# Reshaping a nanobody against heptaprenylglyceryl phosphate synthase

The target is heptaprenylglyceryl phosphate synthase from *Staphylococcus carnosus*. The site is a helix, acidic at one end and basic at the other, together with neighbouring loops and the N-terminus. All structures and outcomes here are computed, not measured.

Target sequence: MYDIKKWKHVFKLDPAKTISDEDLDKICMSETDAIIIGGTDNVTEDNVIQLMSRVRRYPLPLVLEISNLESTMPGFDFYFAPMVLNSRDVTYHNGILLEALKEYGHMMDFDEVIFQGYVVLNPDSKVAEKTQANTDIDTQDIEAYALMTDKVYRFPIMYIEYSGTFGDMEKVRAAKDNLEEAHIFYGGGISSISDAKAAAGVADTIVVGNLVYNDIKQALKTVKIKGKS

Starting nanobody: EVQLVESGGGLVQPGGSLTLSCAASGSTSISAFMAWYRQAPGKKRELVAEIFWRGLANYMDSVKGRFTISRDNAKNSVYLQMNSLRAEDTAVYYCAANFKDSDGDWALHWGQGTLVTVSS

Predicted structure:
């Protein structure tokens, strides 16, 4: 069984986007700790399973980020079940999770289902618009969401999402300082090894997503936060 | 432990047919996908066909309309019906499937391969 708390670097691949066999080989043969399959729009059973079958040729952990019921399926090492804590829409707070549990809860291995306190912080992102996130939150709010994740829900992961912009590392550190048991993931706006190092200095795990599609060479360099230093 | 055993290979004339079978043993999980790969001498192993747990199938372009993949989830088995065989189809055919191993980890498992020779 893989240990998520050892993960420092992961790539997130969007099943609705195209990645060549050559580029996928580079990503999967890198020393990244895991692959997350997930996206915001047009995530379907067909495109999830097709990307999964391609990644499964490589000996690394594979995660499905649950975004809708119809694209949830067996065969992943872990399932990330986000609860968008700062959403005003109950669907994204806990509604998708409820529907997934109704459909698949009887056959889930709950050691593989990883609940997340998910906080969306970029007001200009598609994910903020889709989830109706209240991004007008300060450091005190972030500290409270960390306590909510760690002590109230007792979720194993807090996930800070800045999608599309490199976030405020002081807010990430404030969250980290208020987590006793939960592991903190950071995603959003990592566009260079310098960004990756800055995020890795405050988060337990960094998630590199869009950079894979925008500049694969820079994306591959971000794996260096794990090694040789 | 999970083992995949192929059968049904052999020598066949151009235009002929063969059915490949692969049975999995030692798994308690359903496989998300099962597949046939092939490897000709001096070439890289290539995906021929795959079938997903709900029955959706994909094929490489050169075999579309000639090959049919199917699966039997109750038997943990996958089949490849190969029709209108050509000399270019000569290869070792490998069964592959995504199963949970005894350590609880998902992995791609491979059979030992079965030789298909298409020759007059």
């Amino acid at each position: 069984m893989y240990d998520i708390k050892k993960w420092k670097h992961v790539f997130k691949l969007d099943p609705a986007k195209t990645i060549s066999d050559e580029d996928l080989d580079k990503i999967c043969m890198s020393e990244t700790d895991a692959i997350i399959i997930g996206g915001t729009d047009n995530v379907t059973e067909d495109n999830v399973i097709q990307l999964m079958s391609r990644v499964r040729r490589y000996p690394l952990p594979l995660v499905l980020e649950i975004s809708n019921l119809e694209s949830t399926m067996p065969g992943f090492d872990f399932y990330f079940a986000p609860m968008v804590l700062n959403s005003r829409d109950v669907t994204y707070h806990n509604g998708i999770l409820l529907e997934a549990l109704k459909e698949y809860g009887h056959m889930m291995d709950f050691d593989e289902v990883i609940f997340q306190g998910y906080v969306v912080l970029n007001p200009d992102s598609k994910v903020a618009e889709k989830t109706q996130a209240n991004t007008d939150i300060d450091t005190q709010d972030i500290e409270a969401y960390a306590l909510m994740t760690d002590k109230v829900y007792r979720f194993p992961i807090m996930y800070i999402e800045y999608s599309g912009t490199f976030g405020d590392m002081e807010k990430v550190r404030a969250a980290k300082d208020n987590l006793e048991e939960a592991h903190i993931f950071y995603g959003g706006g990592i566009s260079s090894i310098s960004d990756a190092k800055a995020a890795a200095g405050v988060a337990d795990t960094i998630v590199v997503g869009n950079l894979v599609y925008n500049d694969i060479k820079q994306a591959l360099k971000t794996v260096k936060i794990k090694g040789k230093s | 432990e999970v083992q995949l055993v192929e059968s049904g290979g052999g020598l066949v004339q151009p235009g002929g047919s063969l059915t490949l079978s692969c049975a999995a043993s030692g798994s308690t999980s359903i496989s998300a996908f099962m597949a046939w790969y092939r490897q000709a001498p001096g070439k890289k192993r290539e995906l021929v066909a795959e079938i997903f747990w709900r029955g959706l199938a994909n094929y490489m372009d050169s075999v579309k309309g000639r090959f049919t993949i199917s699966r039997d989830n109750a038997k943990n088995s996958v089949y490849l019906q190969m029709n209108s065989l050509r000399a270019e189809d000569t290869a070792v055919y490998y069964c592959a499937a995504n199963f949970k191993d005894s350590d609880g980890d998902w992995a791609l498992h491979w059979g030992q391969g079965t030789l298909v020779t298409v020759s007059s």

Numbering runs sequentially along each chain, without an antibody scheme. Each mutant is built on and compared with the template, the best design so far.

## Phe33 to Tyr

The binder's Phe33, in CDR1, rests against target Ser53 and Arg56. With Tyr in its place, predicted binding is far weaker than for the template. No reliable pose emerges, so we can only suspect that the hydroxyl lacks room.

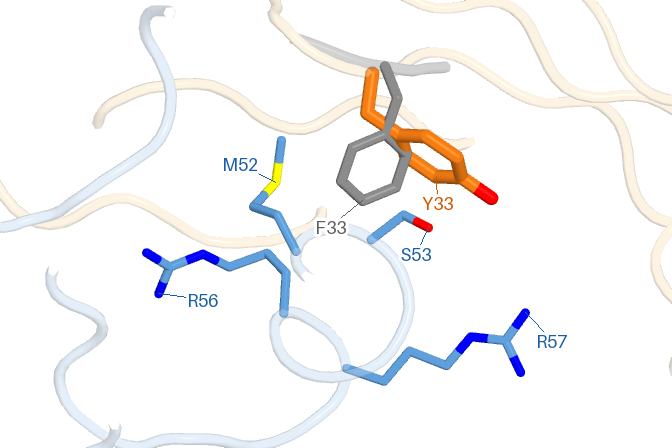
Phe33 to Tyr near target Met52, Ser53, Arg56 and Arg57, with the old side chain gray, the new one orange and target residues blue. Each close-up shows one of several predicted models, with close polar atoms joined by dashes; the text goes by what most predictions agree on, which may be fewer bonds.

## Trp53 to Val

Trp53, in CDR2, covers target Met73 and Pro74. Against the template, the Val variant roughly ties on predicted affinity. Valine leaves that loop and only grazes target Ile49, while binder Glu50 gains a salt bridge to target Arg57. The indole may contribute little, or its loss may be compensated.

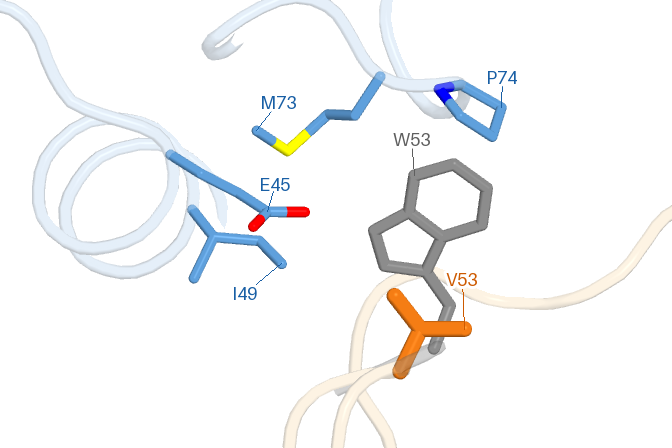
Trp53 to Val with target Glu45, Ile49, Met73 and Pro74.

## Phe33 to Gln, Asn98 to Asp and Lys100 to Asn

Binder Phe33 lies on the helix. In CDR3, Asn98 hydrogen-bonds to the target's Arg56 and Gly75 backbone, and Lys100 pairs with target Asp109 and Glu112. These substitutions are expected to leave the nanobody binding far less tightly. The complex cannot be placed with confidence. Losing the phenyl ring is a plausible cause, but the effects are not separated.

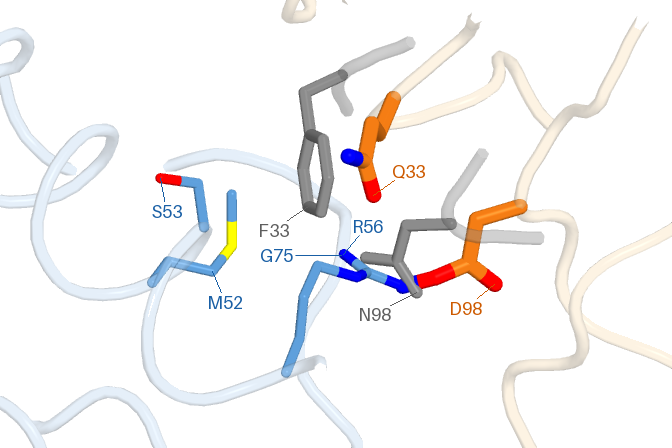
Asn98 to Asp and Phe33 to Gln with target Met52, Ser53, Arg56 and Gly75.

## Asp105 to Tyr

Asp105, in CDR3, hydrogen-bonds to the backbone of target Met1 and sits near target Asp77. With Tyr here, modelled binding is stronger, and this mutant becomes the template. The ring lies against target Met1 and Tyr2, and binder Trp106 gains a hydrogen bond to target Glu112. Relief of repulsion between the carboxylates probably helps, as may the new packing.

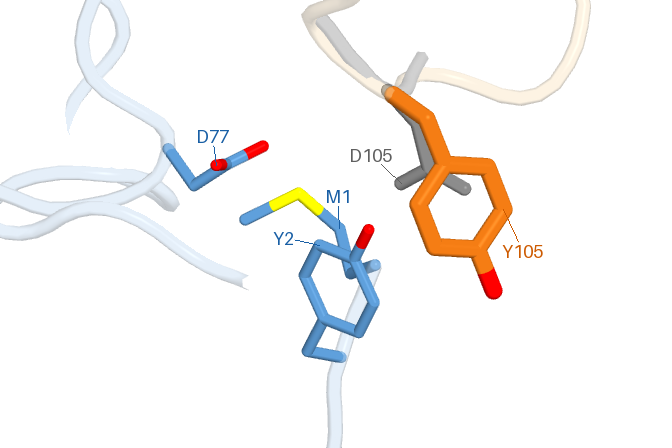
Asp105 to Tyr with target Met1, Tyr2 and Asp77.

## Leu56 to Arg, Asn98 to Leu and Tyr105 to Lys

Leu56, in CDR2, touches target Asp46, binder Asn98 bonds to target Arg56 and Gly75, and binder Tyr105 covers the target's N-terminus. This variant wins on predicted affinity, and all three substitutions carry forward.

The binder's new Arg56 forms salt bridges with target Glu45 and Asp46. Leu98 keeps the asparagine's neighbours through packing alone, Lys105 leans on target Tyr2, and binder Asp103 gains a main-chain hydrogen bond to target Met1. Matching the helix's acidic end with a positive charge is an attractive explanation, though this mutant alone cannot assign the credit.

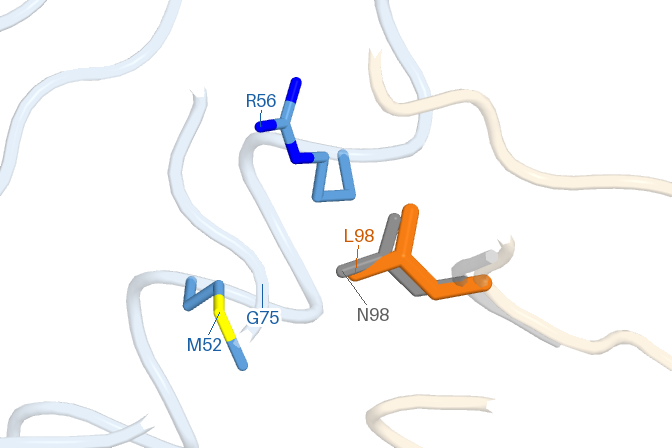
Asn98 to Leu with target Met52, Arg56 and Gly75.

## Trp53 to Tyr

Binder Trp53 now contacts only target Pro74. Tyrosine is predicted to leave the nanobody binding about as tightly, so the template stands. The phenol meets the same proline, and binder Phe52 picks up target Met73 and Pro74. Either ring seems adequate.

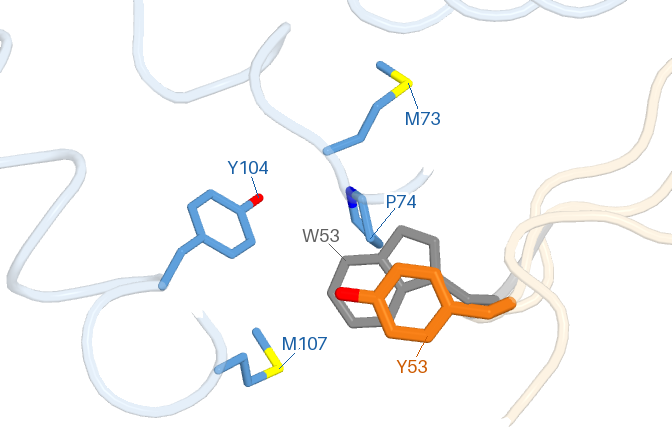
Trp53 to Tyr with target Met73, Pro74, Tyr104 and Met107.

## Lys100 to Asn

Binder Lys100 forms salt bridges with target Asp109 and Glu112. With Asn in place, computed binding is about the same, and Lys stays. Asparagine scarcely reaches Glu112, so those bridges appear to add little, perhaps because water competes for the charges. The earlier triple mutant containing Asn100 therefore more likely suffered from Gln33 or Asp98.

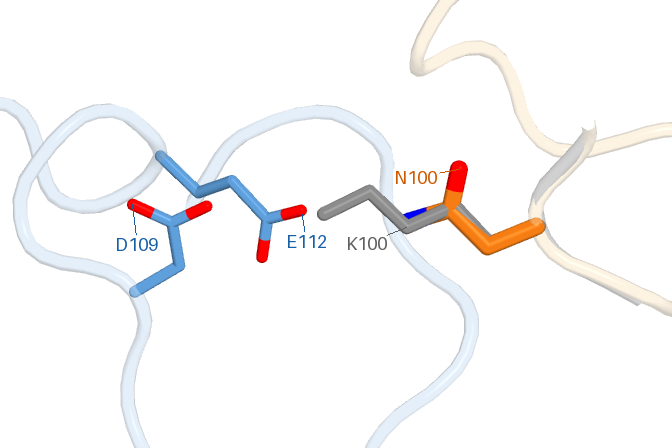
Lys100 to Asn with target Asp109 and Glu112.

## Asn58 to Phe

Asn58, in CDR2, only brushes target Ile49 and Gln50. The Phe variant beats the template on predicted affinity and replaces it. The ring spreads across target Asp46, Ile49 and Gln50, probably burying helix surface that asparagine leaves open. The gain comes even though binder Arg56 loses its bridge to target Glu45.

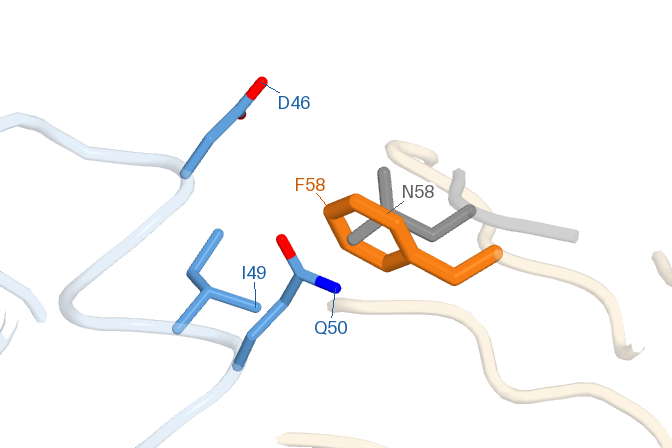
Asn58 to Phe with target Asp46, Ile49 and Gln50.

## Phe52 to Met, Arg56 to Tyr and Lys105 to Tyr

Phe52, in CDR2, sits on target Ile49 and Met52, binder Arg56 pairs with target Asp46, and binder Lys105 touches target Tyr2. Together, the substitutions are expected to loosen binding.

The methionine retains only target Ile49, Tyr56 trades the salt bridge for a hydrogen bond and packing, and Tyr105 engages target Met1 and Tyr2. Binder Asp103 loses its bond to Met1. Giving up positive charge or aromatic packing could each be responsible.

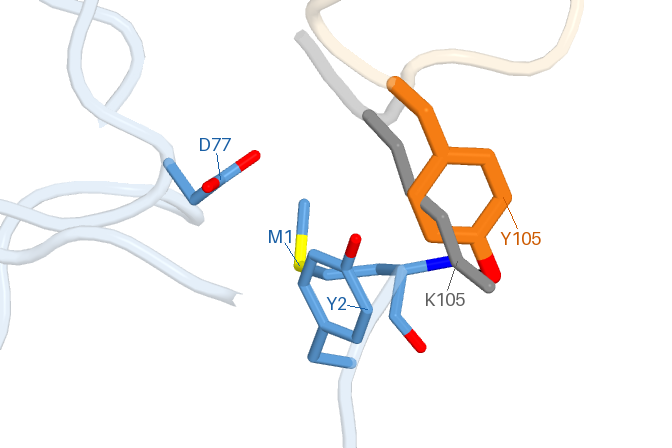
Lys105 to Tyr with target Met1, Tyr2 and Asp77.

## Lys105 to Phe

Here binder Lys105, resting on target Tyr2, changes alone. With Phe in place, predicted binding is weaker. The ring touches both target Met1 and Tyr2, but binder Asp103 loses its main-chain bond and binder Trp106 no longer lies against target Phe76. The added local contact may come at the expense of how CDR3 sits.

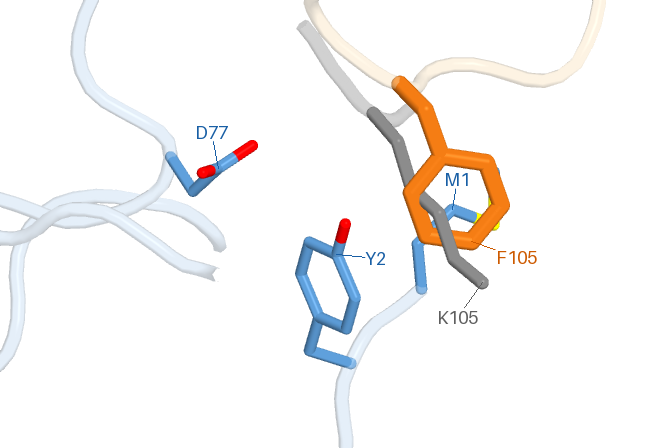
Lys105 to Phe with target Met1, Tyr2 and Asp77.

## Trp53 to Leu

In this template, binder Trp53 spans target Met73 and Pro74. The Leu variant is about level on modelled affinity and is not kept. Leucine just skims Pro74, and binder Arg56 regains target Glu45. As with Val and Tyr, the position appears tolerant.

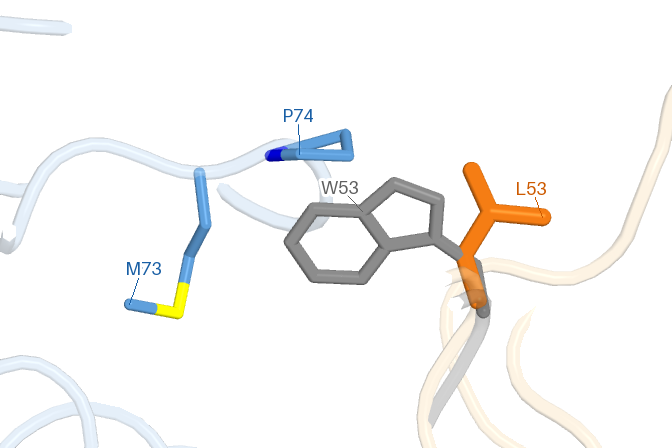
Trp53 to Leu with target Met73 and Pro74.

## Phe33 to Trp

Binder Phe33 nestles among target Met52, Ser53 and Arg56. Tryptophan is predicted to leave the nanobody binding less tightly. Of those neighbours it keeps only Ser53. Taken with the Tyr mutant, this suggests a niche that fits a plain phenyl ring and little more.

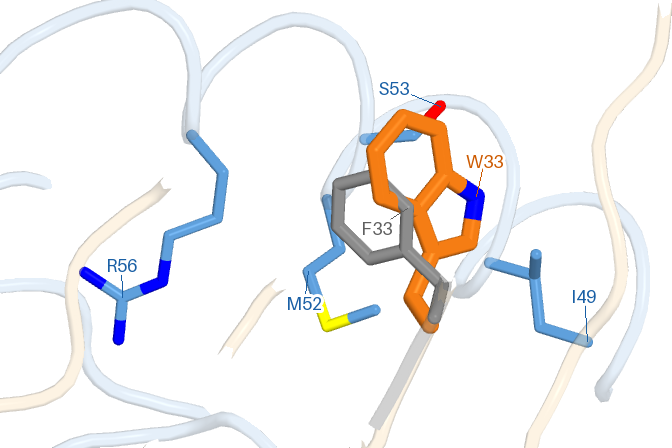
Phe33 to Trp with target Ile49, Met52, Ser53 and Arg56.

## Phe58 to Asn, Leu98 to Asn and Lys105 to Tyr

Binder Phe58 covers the helix around target Ile49, Leu98 meets target Arg56 and Gly75, and Lys105 touches target Tyr2. With these reversions in place, computed binding is about the same, and the template is unchanged.

Hydrogen bonds may compensate for lost packing: Asn58 bonds to target Gln50, Asn98 to target Arg56 and Gly75, and Tyr105 to target Met1. This mutant differs from the earlier Asp105 to Tyr template only by binder Arg56, which points indirectly to that arginine as a substantial contributor.

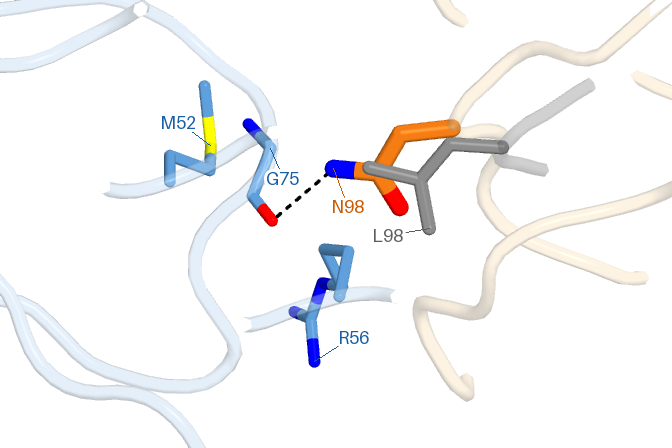
Leu98 to Asn with target Met52, Arg56 and Gly75.

## Glu50 to His

Glu50, in CDR2, hydrogen-bonds to target Ser53. Against the template, the His variant loses on predicted affinity. The hydrogen bond survives, but binder Phe33, Phe58 and Leu108 lose touch with target Met52, Ile49 and Arg56, respectively. The imidazole may disturb nearby packing, or an acid may better suit the helix's basic end.

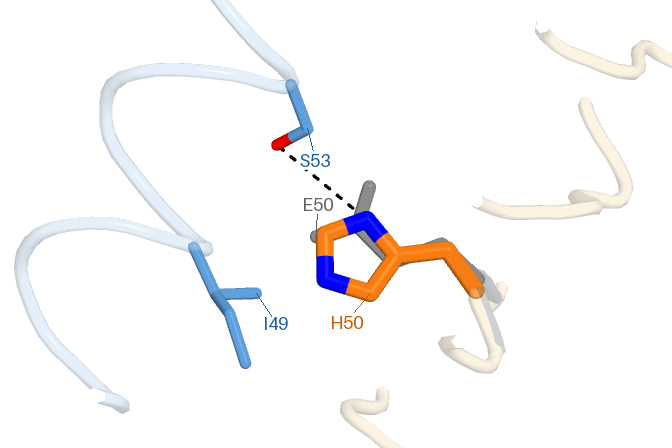
Glu50 to His with target Ile49 and Ser53.

## Phe58 to Lys

Binder Phe58 lies across target Asp46, Ile49 and Gln50. Lysine is expected to leave binding less tight. It keeps only Gln50 and makes no salt bridge with Asp46, so it seems to surrender the ring's coverage without putting its charge to use.

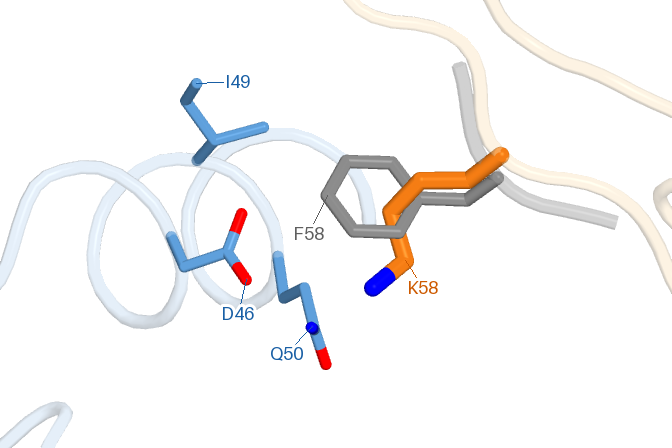
Phe58 to Lys with target Asp46, Ile49 and Gln50.

## Phe58 to His

The same phenyl ring over target Ile49 and its neighbours now becomes an imidazole. With His in place, modelled binding is weaker. Histidine hydrogen-bonds to target Asp46 but gives up the packing, and binder Phe33 and Tyr37 part from target Arg56 and Arg57. A smaller, polar ring apparently suits this patch less well.

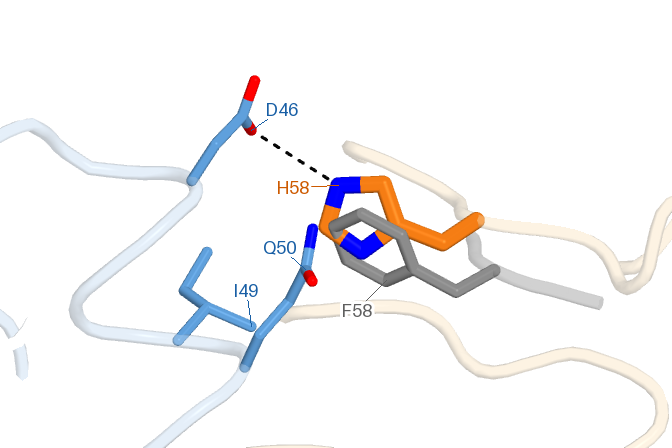
Phe58 to His with target Asp46, Ile49 and Gln50.

## Asp103 to Phe

Asp103, in CDR3, holds target Met1 through a hydrogen bond between their backbones. The Phe variant falls behind the template on predicted affinity. That bond persists, so local contacts do not explain the result. An indirect shift is possible, since binder Phe33 loses target Met52 and binder Leu108 loses target Arg56.

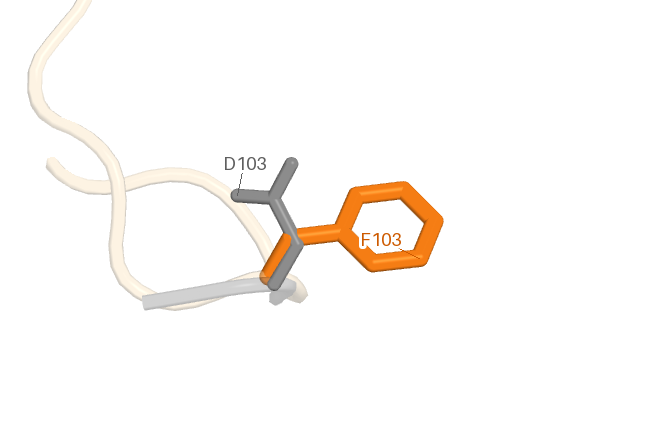
Asp103 to Phe, with no target residue near enough to be drawn.

## The resulting nanobody

The best design is the template established by Asn58 to Phe, which also carries Leu56 to Arg, Asn98 to Leu and Asp105 to Lys. It is predicted to bind far better than the starting nanobody, and its interface is modelled with confidence.

Final sequence: EVQLVESGGGLVQPGGSLTLSCAASGSTSISAFMAWYRQAPGKKRELVAEIFWRGRAFYMDSVKGRFTISRDNAKNSVYLQMNSLRAEDTAVYYCAALFKDSDGKWALHWGQGTLVTVSS

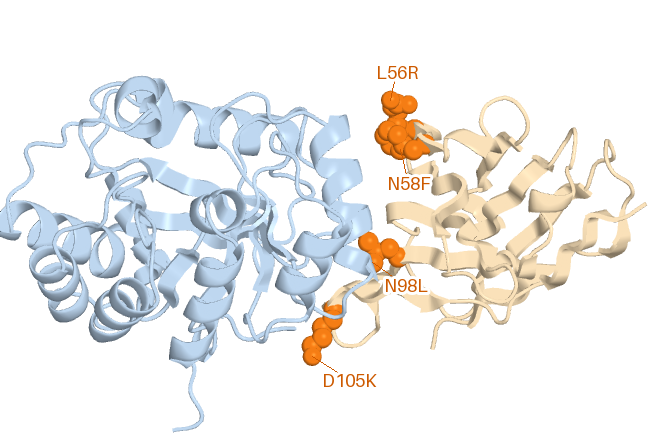
The final complex, with the target pale blue, the binder pale orange and side chains that differ from the start as orange spheres.

## What this target wants from a binder

The predictions favor close-fitting phenyl rings along the target helix. Binder Phe33 is especially sensitive, accepting neither Tyr nor Trp without loss. At binder position 58, Phe outperforms Asn, Lys and His in single substitutions, although Asn is tolerated alongside other changes. Binder Phe52 adds to this surface but is never varied alone.

They also favor charges that complement the helix: Arg at binder position 56 facing target Asp46, and Glu at position 50 by target Ser53, towards the basic end.

In CDR3, the favored designs keep Asp103 and carry Lys or Tyr at 105. Avoid Phe at either position, and Asp at 105 beside target Asp77. Both Leu and Asn can serve at binder position 98. Binder Trp106 lies along target Gly75 to Asp77, while Leu108 and framework Tyr37 meet the helix's arginines, though their importance is untested. The binder's Trp53 and Lys100, despite their conspicuous contacts, can be replaced with little predicted effect.